# Reading a nanobody interface on SRP19

The nanobody in this tutorial covers a surface of helices, a strand and neighbouring loops on the signal recognition particle 19 kDa protein (SRP19) of flowering plants (Mesangiospermae).

Target sequence: MNGEVPNIKKWVVFYPVYINSKKTVAEGRRISLAKACENPTCVEIADCCNHLKVPNAIEIDKAYPRDFMQRGRVRVQLKKEDGTLWNPAISSRKQLMLQVAELVPRHPGRTKKQEAPSTSSAAAGSSKPGKGGRKKR

Starting nanobody: EVQLVESGGGLVQPGGSLTLSCAASGFTISDYNMAWYRQAPGKKRELVAFINVDGIPSYMDSVKGRFTISRDNAKNSVYLQMNSLRAEDTAVYYCAAYYYSPLYVSWGQGTLVTVSS

The two are predicted to dock like this:
């Protein structure tokens, strides 16, 4: 069983900073700010990859090379052993990054609190456009 | 209702071993990534080990080589084998499942692991 772990070292590396809207390109962002998402986590990225049917594995404490304070990365397998794609819509790391960046804000962990009970459920209920729609035209 | 139930915690001396179990009901774990988290008093809950749908594990550095996560899809269960336990491993351990549907699997009640002489 332990000997059945695939060798993920050949898999593509996906650092959270690549799609993080709170980081600059100099700090490691690899997509435009308009397409990026706020402070993605490795778990969120991995869950998005699972949703996209792309094999993935988290390396929990691996630091981004240009900033050792940015820890965690995801290994992803874009192509099967025979060279065909796991997901025909995703043929490159860039395509994966763009799709994951779109999915992360909709990740269930961002729309529902699973750990910390901030009163966000009350805030979410008050987010309806009652007062925001007050216009004098 | 989706439910995760942790068991196997207890009091153990430094250097000892424990096996934690997580039994899932209301869903089939084979389709989901599974994880163990832990939370020590006064600290944030931290990801300890993760196992994807294909059975590929990953670990935080401080437990690598000492802890082993595994899944048994036939028993709808996830395990955490903890060896060479240290005092800093003392925490409540939680099983988690995450998936991209509107229903989240909540944390169970957790199982307490105390490493003390």
């Amino acid at each position: 069983m332990n000997g059945e772990v695939p060798n993920i070292k050949k898999w593509v590396v996906f650092y959270p900073v690549y799609i993080n809207s709170k980081k600059t390109v100099a700090e490691g962002r690899r997509i435009s700010l308009a397409k990026a998402c706020e402070n993605p986590t490795c778990v969120e990225i991995a869950d998005c990859c699972n949703h996209l049917k792309v094999p993935n594995a988290i390396e929990i404490d691996k630091a981004y090379p240009r900033d050792f304070m940015q820890r965690g990365r995801v290994r992803v397998q874009l192509k099967k052993e025979d060279g065909t794609l796991w997901n025909p819509a995703i043929s490159s790391r860039k395509q994966l990054m763009l799709q994951v960046a779109e999915l992360v804000p909709r990740h269930p962990g961002r729309t529902k609190k699973q750990e910390a009970p901030s009163t966000s459920s009350a805030a979410a209920g008050s987010s309806k456009p009652g007062k925001g729609g007050r216009k004098k035209r | 209702e989706v439910q995760l139930v942790e068991s196997g915690g207890g009091l153990v001396q430094p250097g000892g071993s424990l096996t934690l179990s997580c039994a899932a009901s209301g869903f089939t774990i084979s389709d989901y990534n599974m994880a163990w988290y832990r939370q020590a008093p006064g600290k944030k809950r931290e990801l300890v080990a993760f196992i994807n749908v294909d059975g590929i594990p990953s670990y935080m550095d401080s437990v690598k080589g000492r802890f082993t996560i595994s899944r048994d899809n036939a028993k709808n269960s996830v395990y955490l084998q903890m060896n060479s336990l240290r005092a800093e491993d003392t925490a409540v351990y939680y099983c988690a499942a995450y998936y991209y549907s509107p229903l989240y699997v909540s944390w169970g009640q957790g199982t307490l692991v105390t490493v003390s002489s």

All structures and outcomes here come from computation, not measurement. Numbering is sequential along each chain and follows no antibody scheme. Each variant is compared with the parent sequence, the best design up to that point.

## Isoleucine in place of Asn33

Problem: What does isoleucine in place of Asn33 do in the binder's CDR1 loop?

Solution: Predicted binding is reduced. Asn33 hydrogen-bonds to Asp47 on a target helix, a bond that isoleucine's side chain cannot make. The variant has no reliably modelled position on the target.

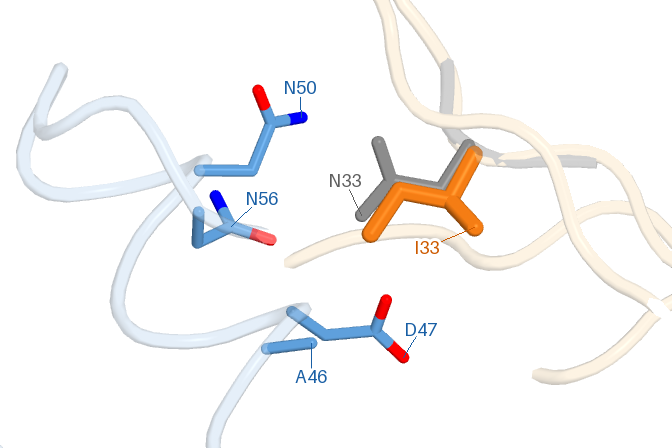
Isoleucine (orange) in place of Asn33 (gray), overlaid on the parent pose near target Asp47 and Asn50 (blue). The close-ups each come from a single predicted structure, whose polar contacts are dashed; the text counts only contacts that most of the models share.

## Leucine in place of Asn33

Problem: How does leucine, which branches farther from the backbone, fare in place of Asn33?

Solution: This variant is also predicted to bind more weakly, and its placement is uncertain. Both hydrocarbon shapes fall short, suggesting that target Asp47 needs a polar partner.

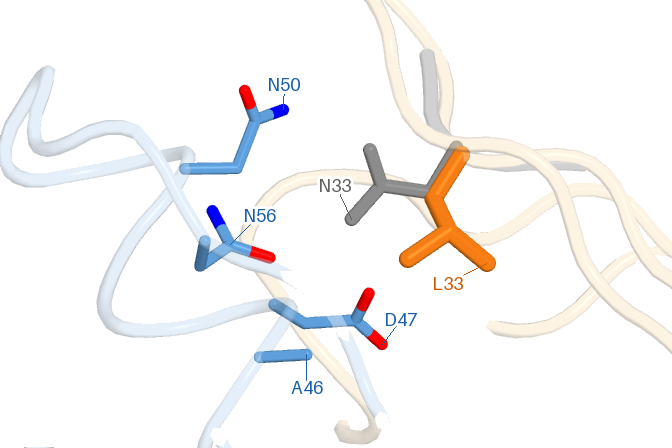
Leucine in place of Asn33, overlaid on the parent pose near target Asp47 and Asn50.

## Arginine in place of Ser58

Problem: What follows from arginine in place of Ser58, in CDR2?

Solution: The predicted effect is negative. Serine hydrogen-bonds to the backbone of target Ile58 in the strand. Arginine may be too long for that close approach, though no dependable pose is available to check.

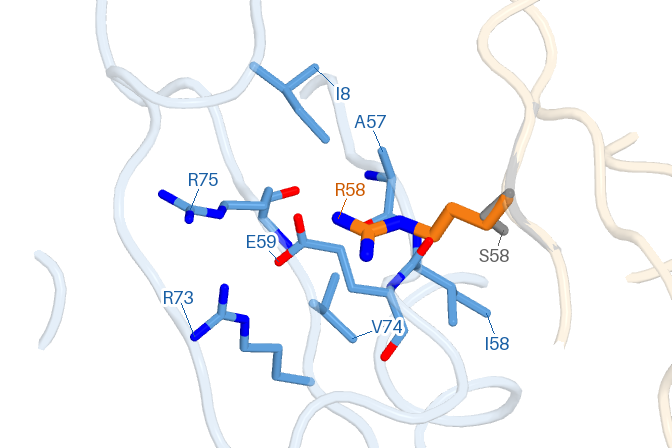
Arginine in place of Ser58, overlaid on the parent pose near target Ile58, Glu59 and Arg75.

## Threonine in place of Tyr104

Problem: Does threonine in place of Tyr104, in CDR3, make a difference?

Solution: Predicted binding is essentially unchanged, so the parent sequence stays. Tyrosine rests against target Gln114, while threonine, in a shifted pose, meets target Pro108. One contact may offset the other.

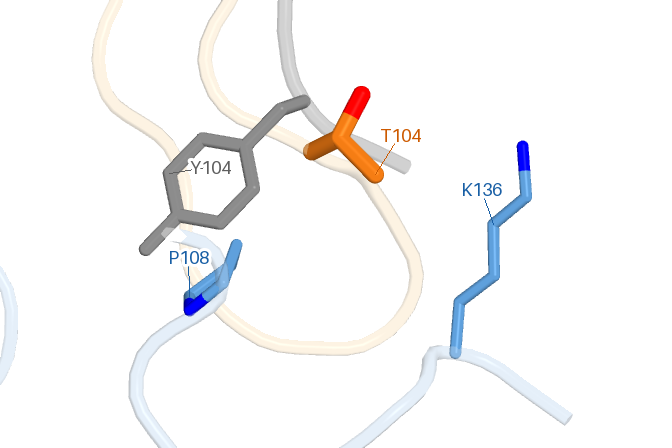
Threonine in place of Tyr104 near target Pro108, with the parent overlaid on the new pose.

## Arginine in place of Tyr99

Problem: What happens with arginine in place of Tyr99, in CDR3?

Solution: Predicted binding is greatly improved, and this becomes the parent sequence. Tyrosine only grazes target Pro108; arginine grazes both Pro108 and Asp47. As the binder shifts, its Tyr100 gains contact with target Asp47 and its Ile56 leaves target Trp11. A positive charge near the acidic Asp47 plausibly helps, although such light contacts hardly explain the size of the gain.

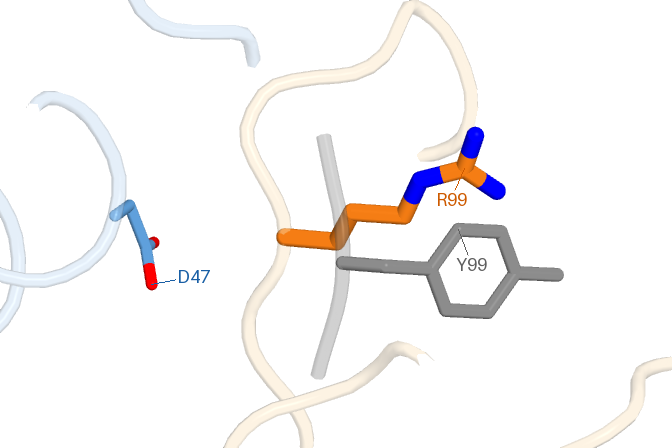
Arginine in place of Tyr99, near target Asp47.

## Asparagine in place of Tyr104

Problem: How does the new parent sequence respond to asparagine in place of Tyr104?

Solution: Predicted binding is weaker. Tyrosine now lies against target Gly109 and Lys112, whereas asparagine meets Pro108 and Lys112. The binder moves and its Tyr100 loses target Pro108, so the cost may be indirect.

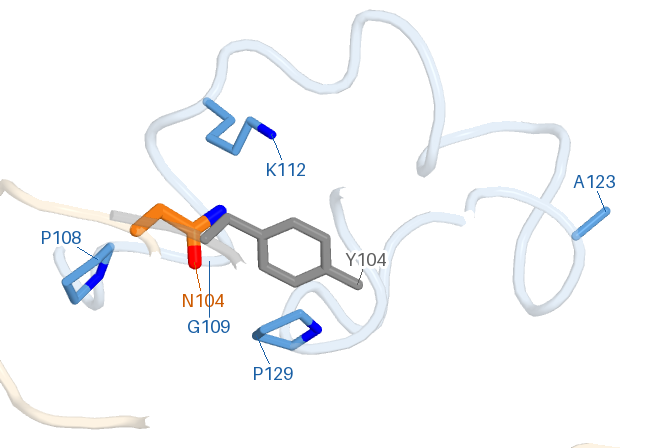
Asparagine in place of Tyr104, near target Pro108, Gly109 and Lys112.

## Serine in place of Asp54

Problem: What is the effect of serine in place of Asp54, in CDR2?

Solution: The modelled interface deteriorates. The edit removes a negative charge and the pose shifts, but neither residue steadily touches the target, so contacts leave this result unexplained.

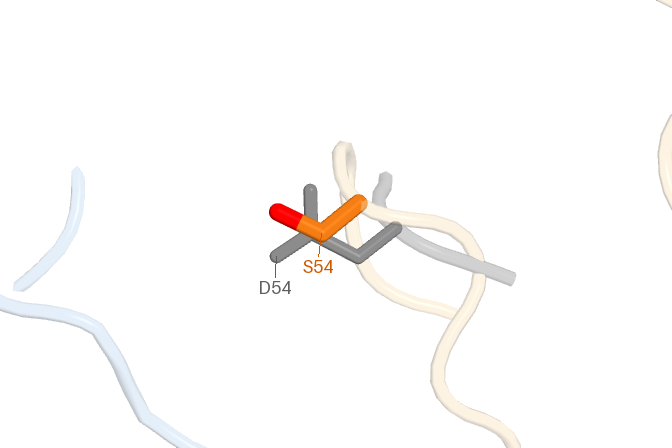
Serine in place of Asp54, with no target residue close enough to draw.

## Tyrosine in place of Phe50

Problem: Tyrosine in place of Phe50 adds a hydroxyl to CDR2. What results?

Solution: Predicted binding is reduced. Both rings sit against target Val43 and Ile58, although the pose changes. These nonpolar neighbours probably offer the hydroxyl little in return for shedding water.

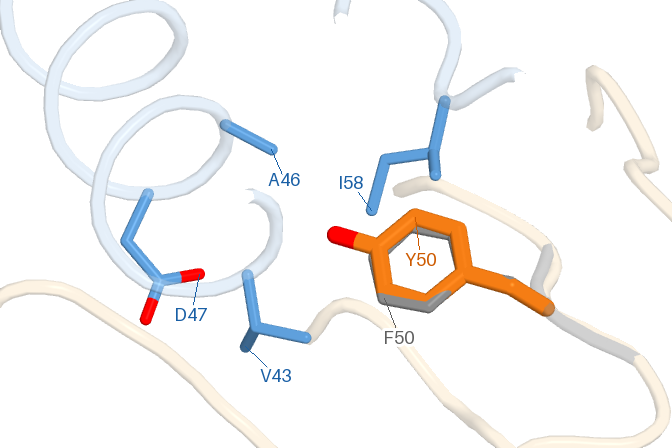
Tyrosine in place of Phe50 near target Val43 and Ile58, with the parent overlaid on the new pose.

## Tryptophan in place of Ser58

Problem: How does tryptophan fare in place of Ser58?

Solution: The variant is predicted to bind far more weakly. Serine bonds to the backbone of target Ile58 and nestles against Ile60. With tryptophan the binder cannot be placed reliably, perhaps because the large ring crowds the strand.

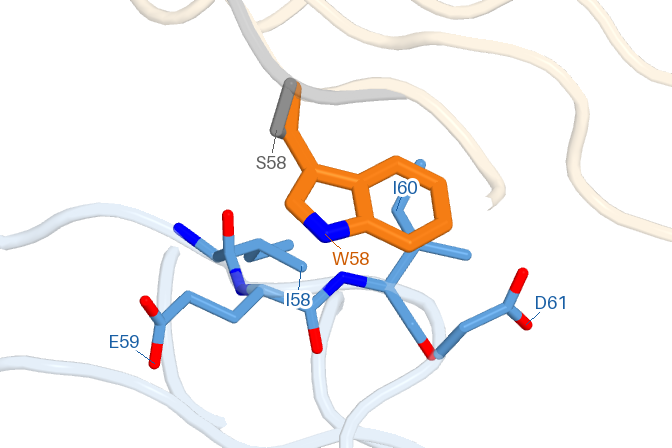
Tryptophan in place of Ser58, overlaid on the parent pose near target Ile58 and Ile60.

## Leucine in place of Tyr100

Problem: What does leucine in place of Tyr100 do in CDR3?

Solution: The predicted effect is strongly negative. Tyrosine sits among target Asp47, Cys48, His51, Leu103, Arg106, His107 and Pro108, and hydrogen-bonds to the backbone of that leucine. The variant yields no trustworthy pose; a smaller, branched side chain probably fills this pocket less well than a flat ring.

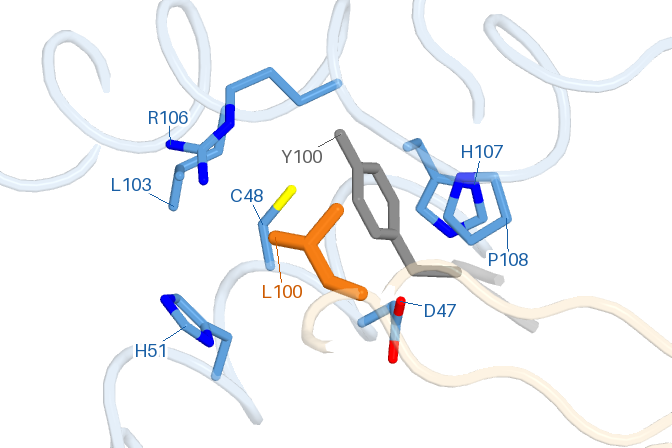
Leucine in place of Tyr100, near target His51, Leu103 and His107.

## Isoleucine, threonine and tyrosine in place of Phe50, Asn52 and Ser106

Problem: What comes of combining isoleucine in place of Phe50, threonine in place of Asn52 and tyrosine in place of Ser106?

Solution: Predicted binding is much weaker, and the pose is uncertain. In the parent's CDR2, Phe50 covers target Val43 and Ile58, and Asn52 bonds to the backbone of target Asn56. Ser106 in CDR3 has no steady contact. The CDR2 edits are natural suspects, but this variant cannot assign blame.

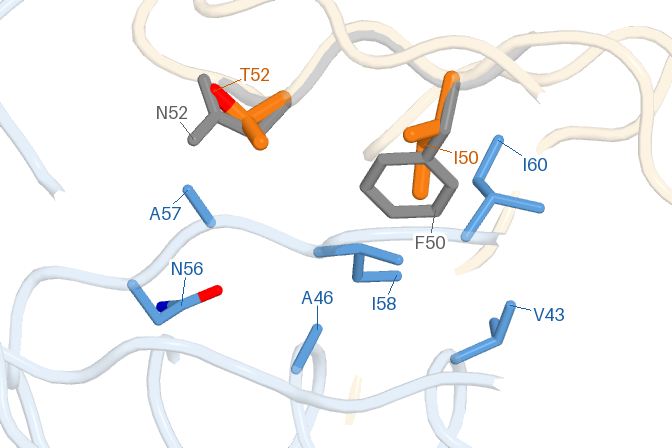
Isoleucine and threonine in place of Phe50 and Asn52, overlaid on the parent pose near target Val43, Asn56 and Ile58.

## Serine in place of Asn52

Problem: What about serine in place of Asn52, as a single edit?

Solution: Predicted binding is reduced. The hydrogen bond to the backbone of target Asn56 gives way to a faint touch in a shifted pose. Serine is polar but seems too short to reach.

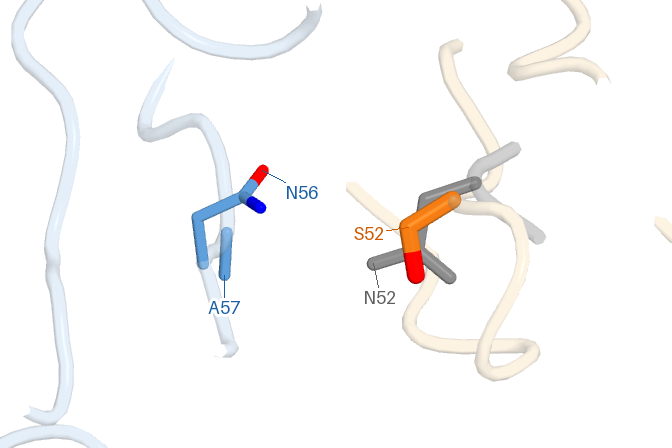
Serine in place of Asn52, near target Asn56 and Ala57.

## Asparagine in place of Leu103

Problem: How does asparagine in place of the binder's Leu103, in CDR3, affect the design?

Solution: The variant is predicted to bind more tightly and becomes the parent sequence. Leucine has no lasting target contact, whereas asparagine lies against target Pro108. The pose adjusts, and binder Ser58 gains a hydrogen bond to the backbone of target Ile60. Either new contact could contribute.

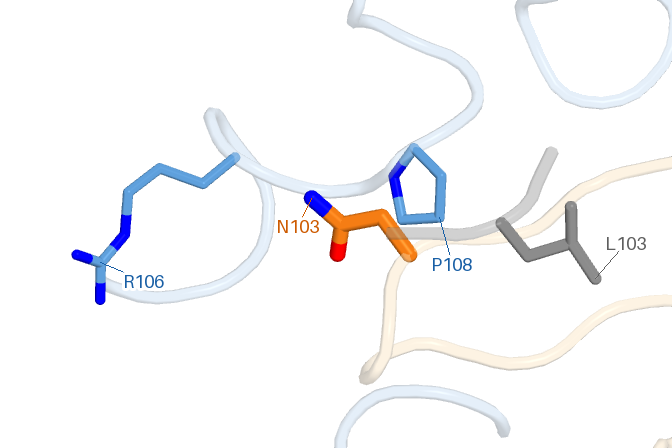
Asparagine in place of binder Leu103 near target Arg106 and Pro108, with the parent overlaid on the new pose.

## Leucine, glycine and aspartate in place of Tyr100, Asn103 and Val105

Problem: What happens when CDR3 takes leucine in place of Tyr100, glycine in place of Asn103 and aspartate in place of Val105?

Solution: The modelled interface deteriorates sharply. Leu100 stays in the pocket and its backbone bonds to target Asp47, but it loses target Arg106 and the bond to target Leu103. Gly103 only brushes target Pro108, while Asp105 keeps valine's contact there. Binder Ser58 loses its bond to target Ile60. The result agrees with that for Leu100 alone, though all three edits may contribute.

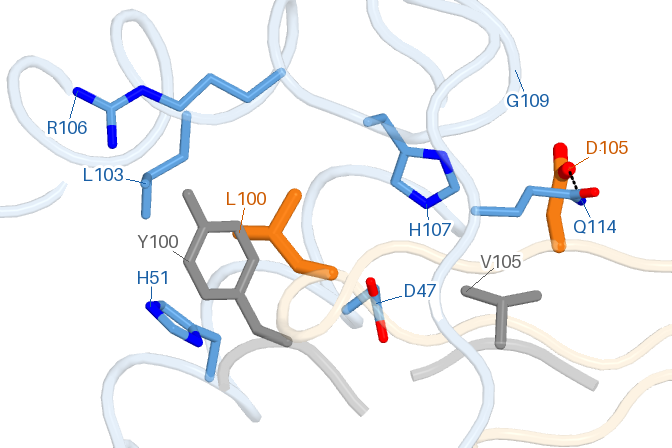
Leucine and aspartate in place of Tyr100 and Val105, near target Asp47, His51, Arg106 and Gln114.

## Phenylalanine in place of Tyr98 and Tyr100, glycine in place of Tyr104

Problem: What happens when CDR3 takes phenylalanine in place of both Tyr98 and Tyr100, and glycine in place of Tyr104?

Solution: Predicted binding is stronger, and all three edits carry forward. Phe98 keeps the contact with target Val43. Phe100 keeps the pocket contacts without tyrosine's hydrogen bond, suggesting that the ring matters more than the hydroxyl. Position 104 touches the target only lightly before and after. In the shifted pose, binder Asn103 and the Val105 backbone bond to target Gln114, and framework Tyr94 meets target Pro117. Glycine may let the loop resettle, but no edit can be credited alone.

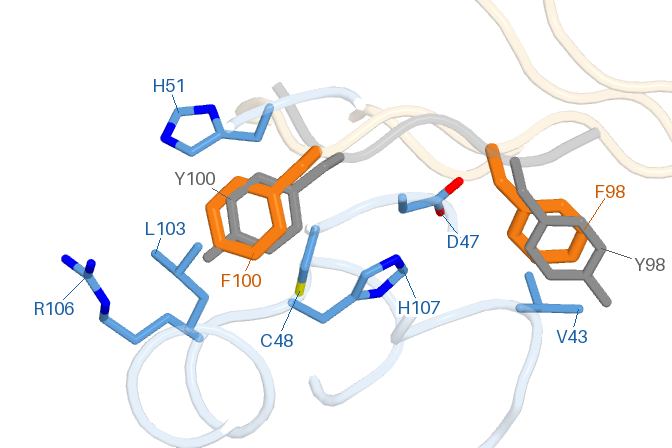
Phenylalanine in place of Tyr98 and Tyr100, near target Val43, His51 and Leu103.

## Glycine in place of Ser101

Problem: What does glycine in place of Ser101 do in CDR3?

Solution: Predicted binding is about the same, and the edit is not kept. Both residues merely skim target Pro108. Binder Ser58 and Asn103 each lose a hydrogen bond and Tyr94 leaves target Pro117; the contacts do not explain why this costs so little.

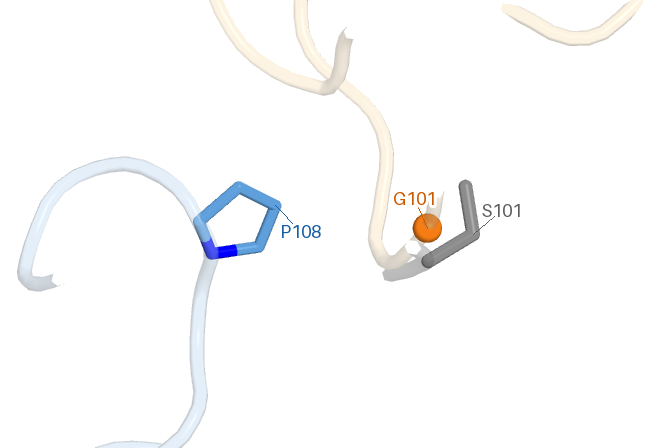
Glycine in place of Ser101, near target Pro108.

## Lysine in place of Phe100

Problem: How does a positively charged lysine fare in place of Phe100?

Solution: Predicted binding is greatly reduced. The ring's pocket contacts dwindle to a glancing touch on target Asp47, and binder Asn33 loses its bond to that residue. A flexible, charged chain apparently cannot replace aromatic packing, even beside an acid.

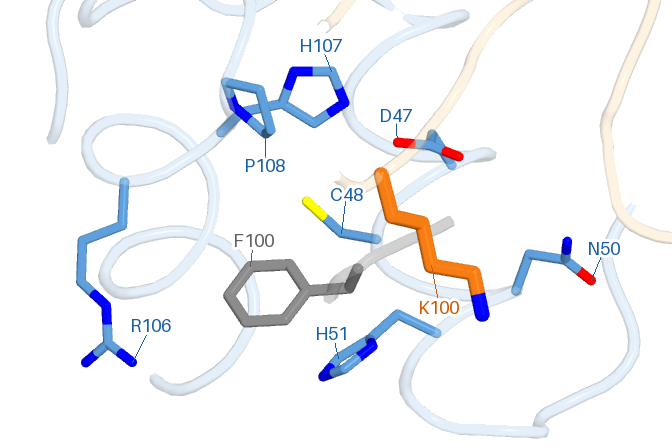
Lysine in place of Phe100, near target Asp47, His51 and His107.

## Isoleucine in place of Ser58

Problem: What is the effect of isoleucine in place of Ser58?

Solution: The variant is predicted to bind much more weakly. The new side chain touches target Ile58, but serine's bonds to the backbone of target Ile58 and Ile60 disappear. Framework Leu47 also loses target Ile60, and binder Asp61 loses target Asp61. As with arginine and tryptophan, added bulk seems to prevent a close fit along the strand.

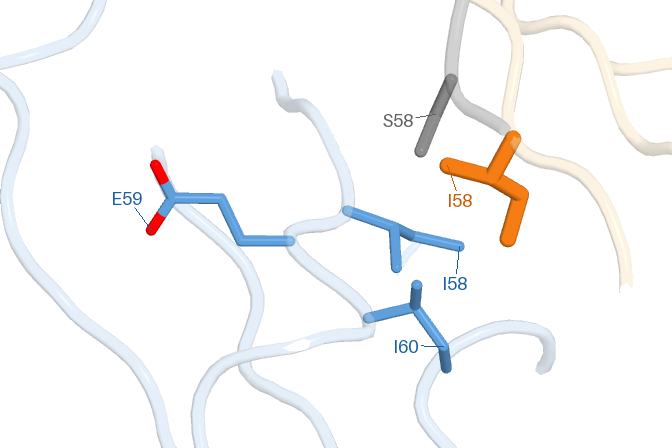
Isoleucine in place of Ser58, near target Ile58, Glu59 and Ile60.

## What the predictions favor

The best design has phenylalanine in place of Tyr98 and Tyr100, arginine in place of Tyr99, asparagine in place of Leu103 and glycine in place of Tyr104. Its interface is confidently modelled, and its predicted binding is far stronger than that of the starting nanobody.

Final sequence: EVQLVESGGGLVQPGGSLTLSCAASGFTISDYNMAWYRQAPGKKRELVAFINVDGIPSYMDSVKGRFTISRDNAKNSVYLQMNSLRAEDTAVYYCAAFRFSPNGVSWGQGTLVTVSS

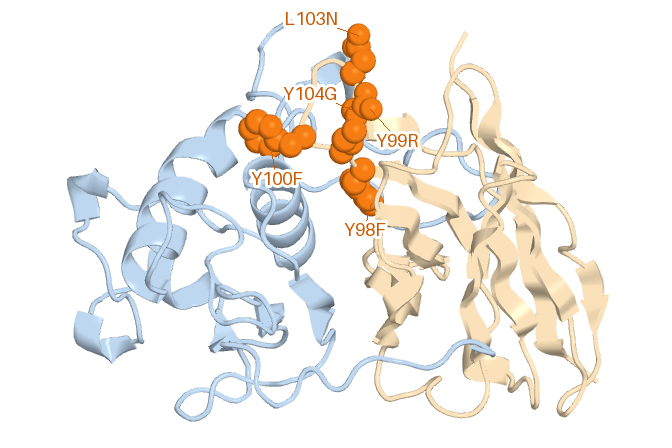
The final complex, with the target pale blue, the binder pale orange and side chains that differ from the start as orange spheres.

Against the target's helices, the predictions favor an aromatic ring at binder position 100, filling the pocket around target Cys48, His51 and Leu103. Near target Asp47, they favor a hydrogen-bonding Asn33 and arginine at position 99.

Along the strand, they favor a small, polar Ser58 and the longer Asn52 for bonding to the target backbone, with a nonpolar Phe50 over target Val43 and Ile58. Near target Pro108 and Gln114, asparagine suits binder position 103 better than leucine.

The binder edits to avoid are leucine or lysine at 100, bulky residues at 58, aliphatic residues at 33, tyrosine at 50 and serine at 52. Serine at 54 and asparagine at 104 also weaken predicted binding, for less clear reasons.